The target is acetate kinase from Gammaproteobacteria, possibly just one domain of it, and the binder is a nanobody (VHH).

Target sequence: MKLTTRQKHEMGVKMISGYLGQREINHTVVDKDPNIDIHLPDHNKSIKVICNHSRSPSVKVGKDFEPLEGVLYLVVAPTDKNNLGFTCRGGERDEIEQSLISFMTPGAPKNIDVKSLPGINIDRHVQNR

Starting nanobody: QVQLVESGGGSVQAGGSLRLSCAASGSISSIRDMGWYRQAPGKQRELVAAIGSGGITYYADFVKGRFTISRDNAKNTVYLQMNSLKPEDTAVYYCKAEARLSGSSRKYDYYWGQGTQVTVSS

Predicted complex (target, then binder):
């Protein structure tokens, strides 16, 4: 069965929400904001999930994409090769800004160069208290 | 200020190879894309190849596997290995980088090198 882009994104958000829930981290899944997917009220932070199920070396984010302060961007792909069930690379505003590539073409949609982002430990960014 | 300094240009016979280098220096906090353009006499400047900070590459169609772009992030240097050179590759080759200066500005701007001549004889 082939998932749509929307279904892949929903799957990614559910994977991250499940991870947060297992760690008893208070969070709200947001469905009315194109810029964030999860809000962390106890940390005054948000998460944007970017799905890379195909594990492409780049992920399109669009020509108007600008990373926001206070948002953790997670590039996720499902896997059966670890206990988490997904791999995760990502960063905050500065890491994402550094990762952007337009292939030197003015007006073209921006992409995230996935290899420029480290593997991410979500715990470091959303620790309780 | 950012300066891009190119090297490695010169003259070769058709079928030969050259390796271009471009080192970025100055008050740089971050570099995104680095890449190479070329401009032959009477023609518009055109993108040859580009490479992102994580190593993702783009090549213009005319490259057809003959050129390889690479970079060394520790040295802020981009390279273009040019093999199987043809007379139509004769051009001035320009380095370009998208960089953010050190300091409070978060803005990325494009910077150009001075160009290095590549001449391929029949």
């Amino acid at each position: 069965m082939k998932l749509t882009t929307r279904q892949k994104h929903e799957m990614g958000v559910k994977m991250i929400s499940g991870y947060l829930g297992q760690r008893e981290i208070n969070h709200t899944v947001v469905d009315k904001d194109p810029n964030i997917d999860i809000h962390l009220p106890d940390h005054n932070k948000s998460i944007k999930v970017i799905c890379n199920h195909s594990r492409s070396p780049s992920v399109k984010v669009g020509k108007d994409f600008e990373p926001l302060e206070g948002v953790l961007y997670l590039v996720v792909a499902p896997t059966d090769k670890n206990n988490l069930g997904f791999t995760c690379r990502g960063g905050e505003r500065d890491e994402i800004e550094q990762s952007l590539i337009s292939f030197m073409t003015p007006g073209a949609p921006k992409n995230i160069d996935v290899k420029s982002l480290p593997g991410i430990n979500i715990d470091r960014h959303v620790q309780n208290r | 200020q950012v300066q891009l300094v190119e090297s490695g240009g010169g003259s070769v016979q058709a079928g030969g190879s050259l390796r271009l280098s471009c080192a970025a220096s100055g008050s740089i906090s971050s570099i995104r894309d680095m890449g190479w353009y070329r401009q032959a006499p009477g023609k518009q400047r055109e993108l040859v190849a580009a490479i992102g900070s994580g190593g993702i590459t783009y090549y213009a169609d005319f490259v057809k596997g003959r050129f390889t772009i690479s970079r060394d992030n520790a040295k802020n240097t981009v390279y273009l290995q040019m093999n199987s050179l043809k007379p139509e590759d004769t051009a001035v080759y320009y380095c370009k980088a998208e960089a953010r200066l050190s300091g409070s500005s978060r803005k990325y701007d494009y910077y150009w090198g001075q160009g290095t001549q590549v001449t391929v004889s029949s």

The site centres on a target loop running from Leu100 to Pro106. Around it lie helical residues, including Arg93, Asp94, Glu97 and Gln98, and a patch formed by Pro57, Ser58 and Asp113. Both chains are numbered sequentially, without an antibody numbering scheme.

All structures and changes in binding are computed, and none has been checked by experiment. Each mutant is made from, and compared with, the best design so far, called the reference.

## Mutant 1: p.Ile56Leu

Binder Ile56 in CDR2 rests against target Pro57, Ser58, Ile101 and Asp113, and its backbone hydrogen-bonds to Asp113. What does leucine do here?

Prediction: The edit is computed to be favorable and joins the reference. Leu56 keeps the backbone bond and trades target Ile101 for Phe103. Branching farther from the backbone may help it reach that aromatic ring.

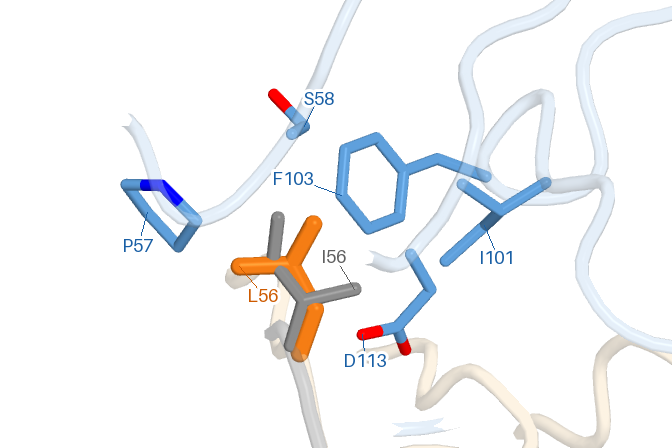
The p.Ile56Leu edit, old side chain in gray and new in orange, with target Pro57, Ser58, Ile101, Phe103 and Asp113 in blue. In every panel, a dashed line is a polar contact in that particular model; a bond that most other predictions lack is treated as absent in the text.

## Mutant 2: p.Ser53Tyr

Binder Ser53 in CDR2 hydrogen-bonds to the backbone of target Gln98. How does tyrosine compare?

Prediction: The change is predicted to be neutral, so serine stays. Tyr53 leans on target Gln98, which gains a bond to the backbone of binder Ile31. This may offset the loss of the serine bond and of CDR2 contacts with target Asp113 and Ser58.

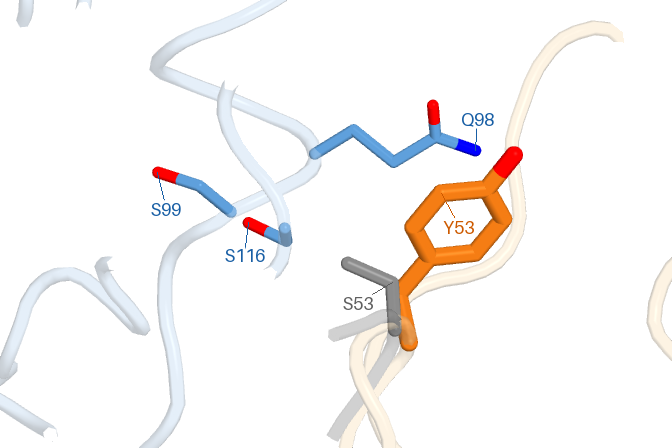
The p.Ser53Tyr edit beside target Gln98, Ser99 and Ser116.

## Mutant 3: p.Ile51Leu

Binder Ile51 in CDR2 only grazes target Ile101. What follows when it becomes leucine?

Prediction: The modelled interface deteriorates sharply, and the edit is dropped. No reliable binding arrangement emerges. Direct contacts do not explain this, though isoleucine may support the shape of CDR2.

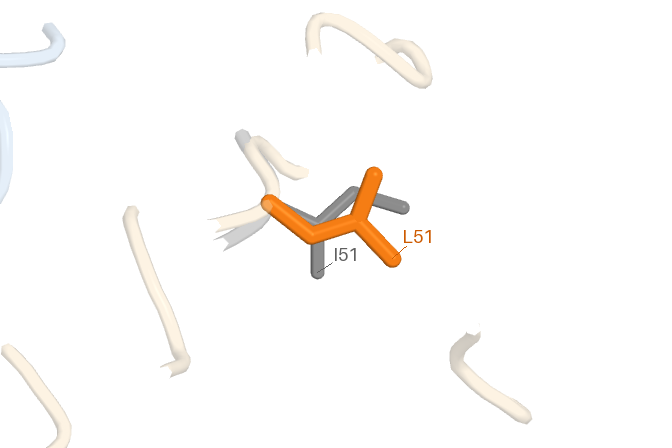
The p.Ile51Leu edit, with no target residue near enough to draw.

## Mutant 4: p.Ser53Gly

What happens if binder Ser53, with its bond to the target Gln98 backbone, becomes glycine?

Prediction: Glycine is predicted to be strongly deleterious and is not kept. The nanobody cannot be placed with confidence. Tyrosine also gives up the serine bond, so the likelier cause is that three consecutive glycines make CDR2 too flexible.

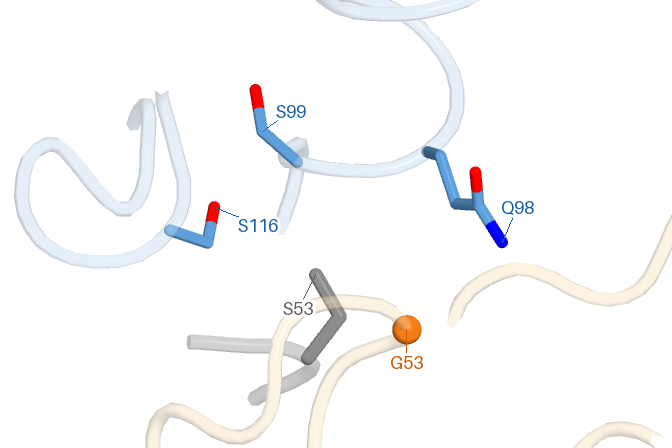
The p.Ser53Gly edit with target Gln98, Ser99 and Ser116.

## Mutant 5: p.Asp33Glu

Binder Asp33 in CDR1 touches target Ile101 and Met104 and hydrogen-bonds to the backbone of Ser102, Phe103 and Met104. What does one more methylene group do?

Prediction: It is predicted to stabilize the complex, and Glu33 is carried forward. The backbone bonds persist, while packing extends to target Ser102 and Phe103. The longer side chain probably seats its carboxylate more comfortably against the loop's amide groups.

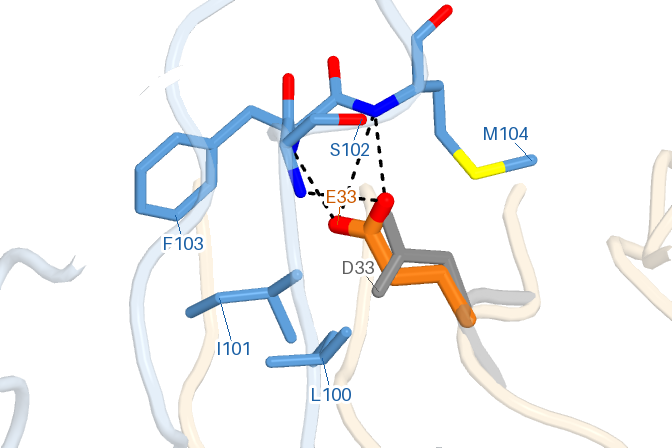
The p.Asp33Glu edit against target Leu100 through Met104.

## Mutant 6: p.Tyr108Leu

Binder Tyr108 in CDR3 lies against target Glu97. How does leucine fare in its place?

Prediction: The result is computed to be unfavorable, so tyrosine remains. Leu108 makes no lasting target contact, and binder Arg100 loses its salt bridge to target Asp94. A broad ring may both reach the helix and help position CDR3.

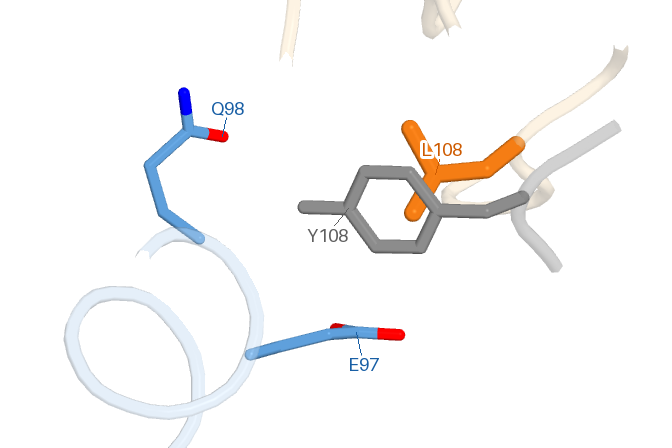
The p.Tyr108Leu edit near target Glu97 and Gln98.

## Mutant 7: p.Glu33Arg

Binder Glu33 nestles against target Ile101 through Met104, bonding to the loop's backbone. What is the effect of reversing its charge?

Prediction: Arginine is predicted to destabilize the complex severely and is discarded. No dependable bound structure results. A long, positive side chain is presumably a poor partner for backbone amides that donate hydrogen bonds.

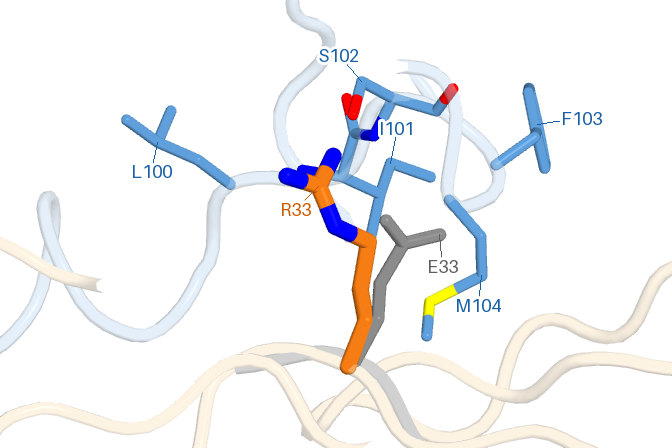
The p.Glu33Arg edit, laid onto the earlier design's pose, with target Leu100 through Met104.

## Mutant 8: p.Tyr108Trp

Suppose the ring of binder Tyr108, which contacts target Glu97, is exchanged for an indole. What changes?

Prediction: The modelled interface holds about level, and the reference stands. Trp108 keeps target Glu97 and reaches Gln98, which also bonds to binder Ser30. Either aromatic ring seems sufficient, with no clear return from the added contacts.

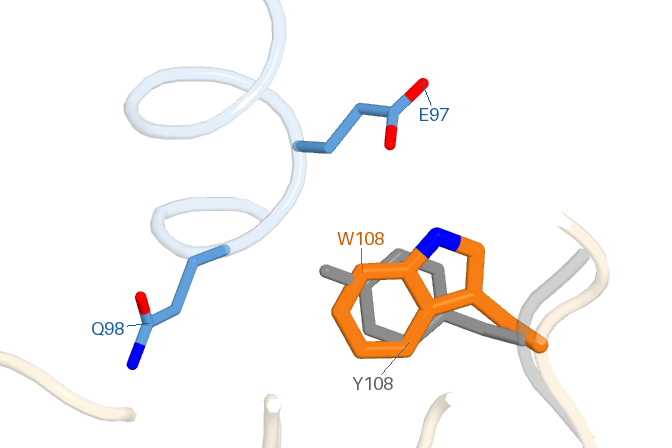
The p.Tyr108Trp edit with target Glu97 and Gln98.

## Mutant 9: p.Ser53Arg

Binder Ser53 meets the target Gln98 backbone with a short polar side chain. How does a long, charged one perform?

Prediction: Arginine is predicted to be neutral and is not adopted. It bonds to and lies along target Gln98, which binder Ser30 now touches too. This position apparently has room for large side chains without favoring them.

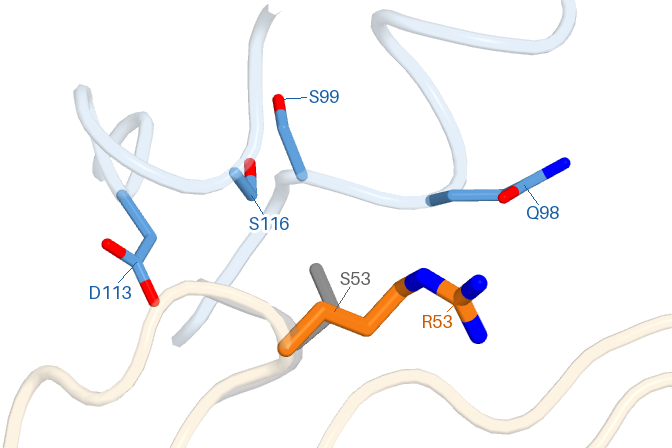
The p.Ser53Arg edit among target Gln98, Ser99, Asp113 and Ser116.

## Mutant 10: p.Arg100His

Binder Arg100 in CDR3 forms a salt bridge with target Asp94. What comes of substituting histidine?

Prediction: The edit is predicted to be deleterious, and arginine is retained. His100 has no persistent target partner, probably because it is shorter and mostly uncharged. Elsewhere, binder Glu33 stops packing against target Ser102, while binder Ser30 meets target Gln98.

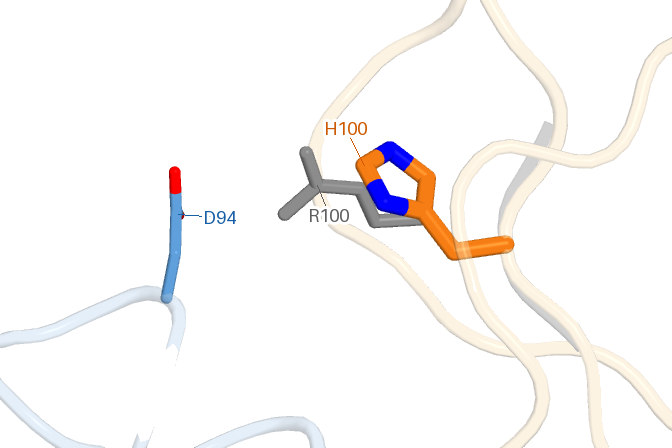
The p.Arg100His edit with target Asp94.

## Mutant 11: p.Met34Leu

Binder Met34 in CDR1 makes only glancing contact with target Met104. What is the outcome with leucine?

Prediction: It is computed to make little difference, so methionine stays. Leu34 remains peripheral, which may explain the tolerance. Binder Ser30 gains contact with target Gln98, while binder Glu33 loses its packing against target Ser102 and binder Tyr37 its bond to target Met104.

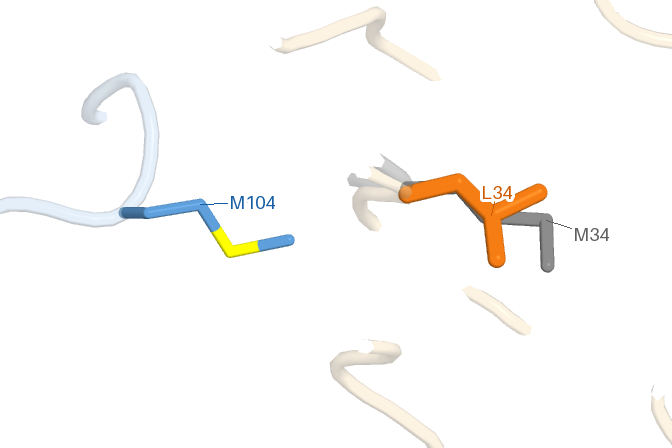
The p.Met34Leu edit near target Met104.

## Mutant 12: p.Tyr110Asp

Binder Tyr110 in CDR3 sits against target Met104 and Pro106. How does the complex respond to a small acid here?

Prediction: The modelled interface is about as favorable as before, and the reference is unchanged. Asp110 makes no sustained target contact, but binder Ala50 now meets target Met104. Either that compensates or the ring contributes little.

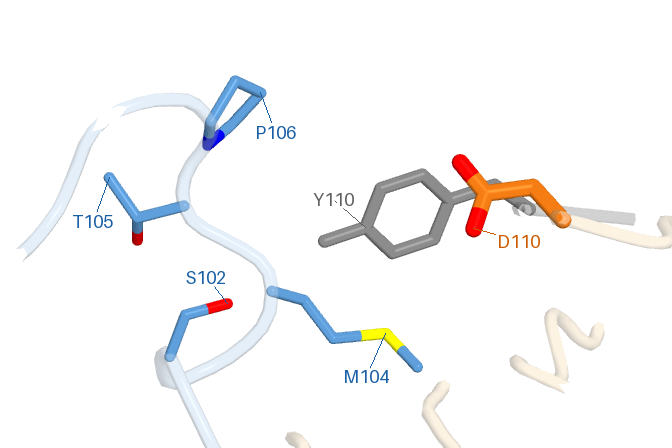
The p.Tyr110Asp edit with target Ser102, Met104, Thr105 and Pro106.

## Mutant 13: p.Glu33Pro

Binder Glu33 bonds to the backbone of target Ser102, Phe103 and Met104. What if rigid proline takes its place?

Prediction: Proline is computed to be highly unfavorable and is set aside. The binding geometry becomes uncertain. Proline cannot reproduce the carboxylate's bonds and may also distort CDR1.

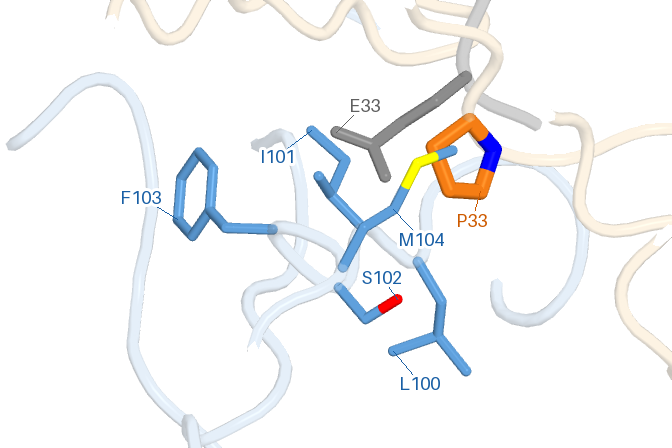
The p.Glu33Pro edit beside target Leu100 through Met104.

## Mutant 14: p.Glu33Ile

Binder Glu33 also touches the hydrophobic target residues Ile101, Phe103 and Met104. How does isoleucine do among them?

Prediction: The modelled interface deteriorates drastically, so glutamate stays. Again no convincing complex forms. Alongside the arginine and proline results, this suggests that the position needs a hydrogen-bond acceptor despite its nonpolar neighbours.

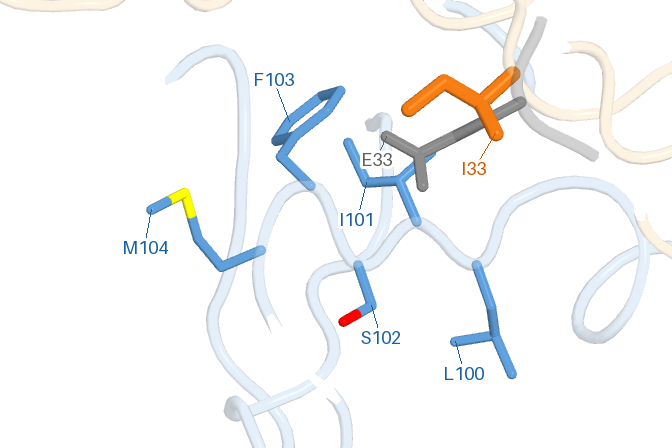
The p.Glu33Ile edit with target Leu100 through Met104.

## Mutant 15: p.Leu56Phe

In the current reference, binder Leu56 contacts target Pro57, Ile101, Phe103 and Asp113, bonding to Asp113 through its backbone. What does a phenyl ring do?

Prediction: Phenylalanine is predicted to be beneficial and enters the reference. It keeps those contacts and adds target Ser58, plausibly filling the patch more completely. Binder Ala50 and Tyr58 engage target Met104 as binder Tyr37 lets go, and target Ser102 gains a bond to binder Tyr110 while losing packing with binder Glu33.

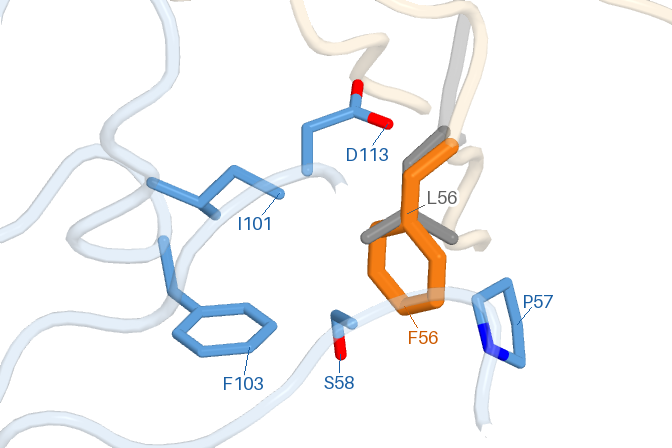
The p.Leu56Phe edit among target Pro57, Ser58, Ile101, Phe103 and Asp113.

## Mutant 16: p.Phe56Trp

Binder Phe56 spans target Pro57, Ser58, Ile101, Phe103 and Asp113. What happens with a larger ring system?

Prediction: Tryptophan is predicted to destabilize the complex greatly and is rejected. It touches only target Ile101 and Phe103. The backbone bonds from binder positions 55 and 56 to target Asp113 disappear, as does binder Arg100's salt bridge to target Asp94. Contacts along the target loop reshuffle without compensating. The indole is probably too bulky, pushing CDR2 away from Asp113.

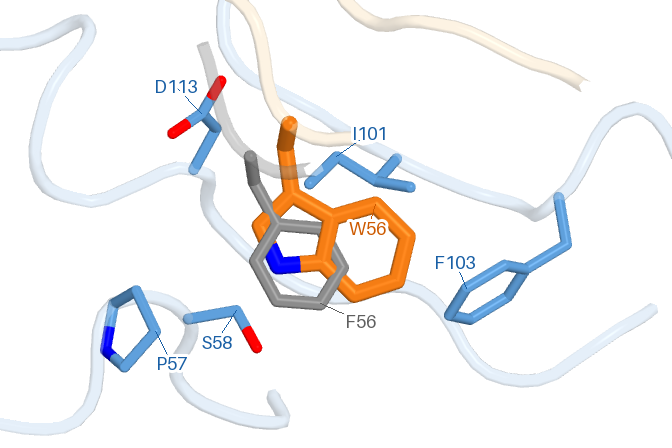
The p.Phe56Trp edit with target Pro57, Ser58, Ile101, Phe103 and Asp113.

## The resulting design

The best design carries p.Asp33Glu and p.Ile56Phe, the latter reached through leucine. It is computed to be far more favorable than the starting nanobody, and its interface is modelled with confidence.

Final nanobody: QVQLVESGGGSVQAGGSLRLSCAASGSISSIREMGWYRQAPGKQRELVAAIGSGGFTYYADFVKGRFTISRDNAKNTVYLQMNSLKPEDTAVYYCKAEARLSGSSRKYDYYWGQGTQVTVSS

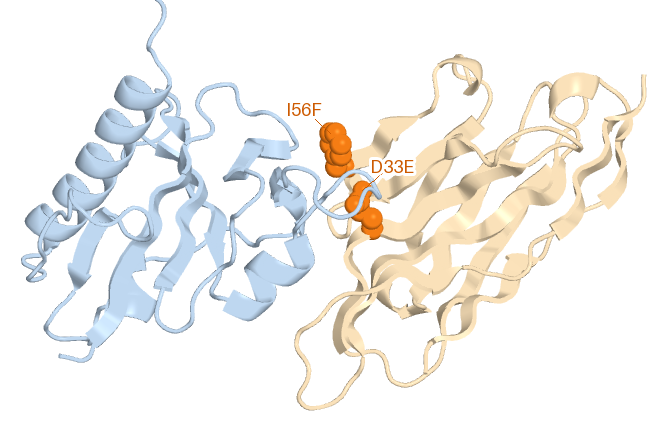
The whole final complex, with the target in pale blue, the binder in pale orange and side chains that differ from the start as orange spheres.

## What this target wants

The predictions favor an acid at binder position 33, preferably glutamate, to bond with the backbone of target Ser102 through Met104. At binder position 56 they favor a hydrophobic side chain of phenylalanine's size, covering target Pro57, Ile101 and Phe103 while the CDR2 backbone holds Asp113. In CDR3, they favor arginine at 100 to pair with target Asp94 and an aromatic ring at 108 against target Glu97.

Other binder positions look more forgiving: 53 accepts tyrosine or arginine, 34 accepts leucine and 110 accepts aspartate, all without clear predicted gain. The predictions argue against histidine at 100 and leucine at 108, and most strongly against arginine, proline or isoleucine at 33, leucine at 51, glycine at 53 and tryptophan at 56.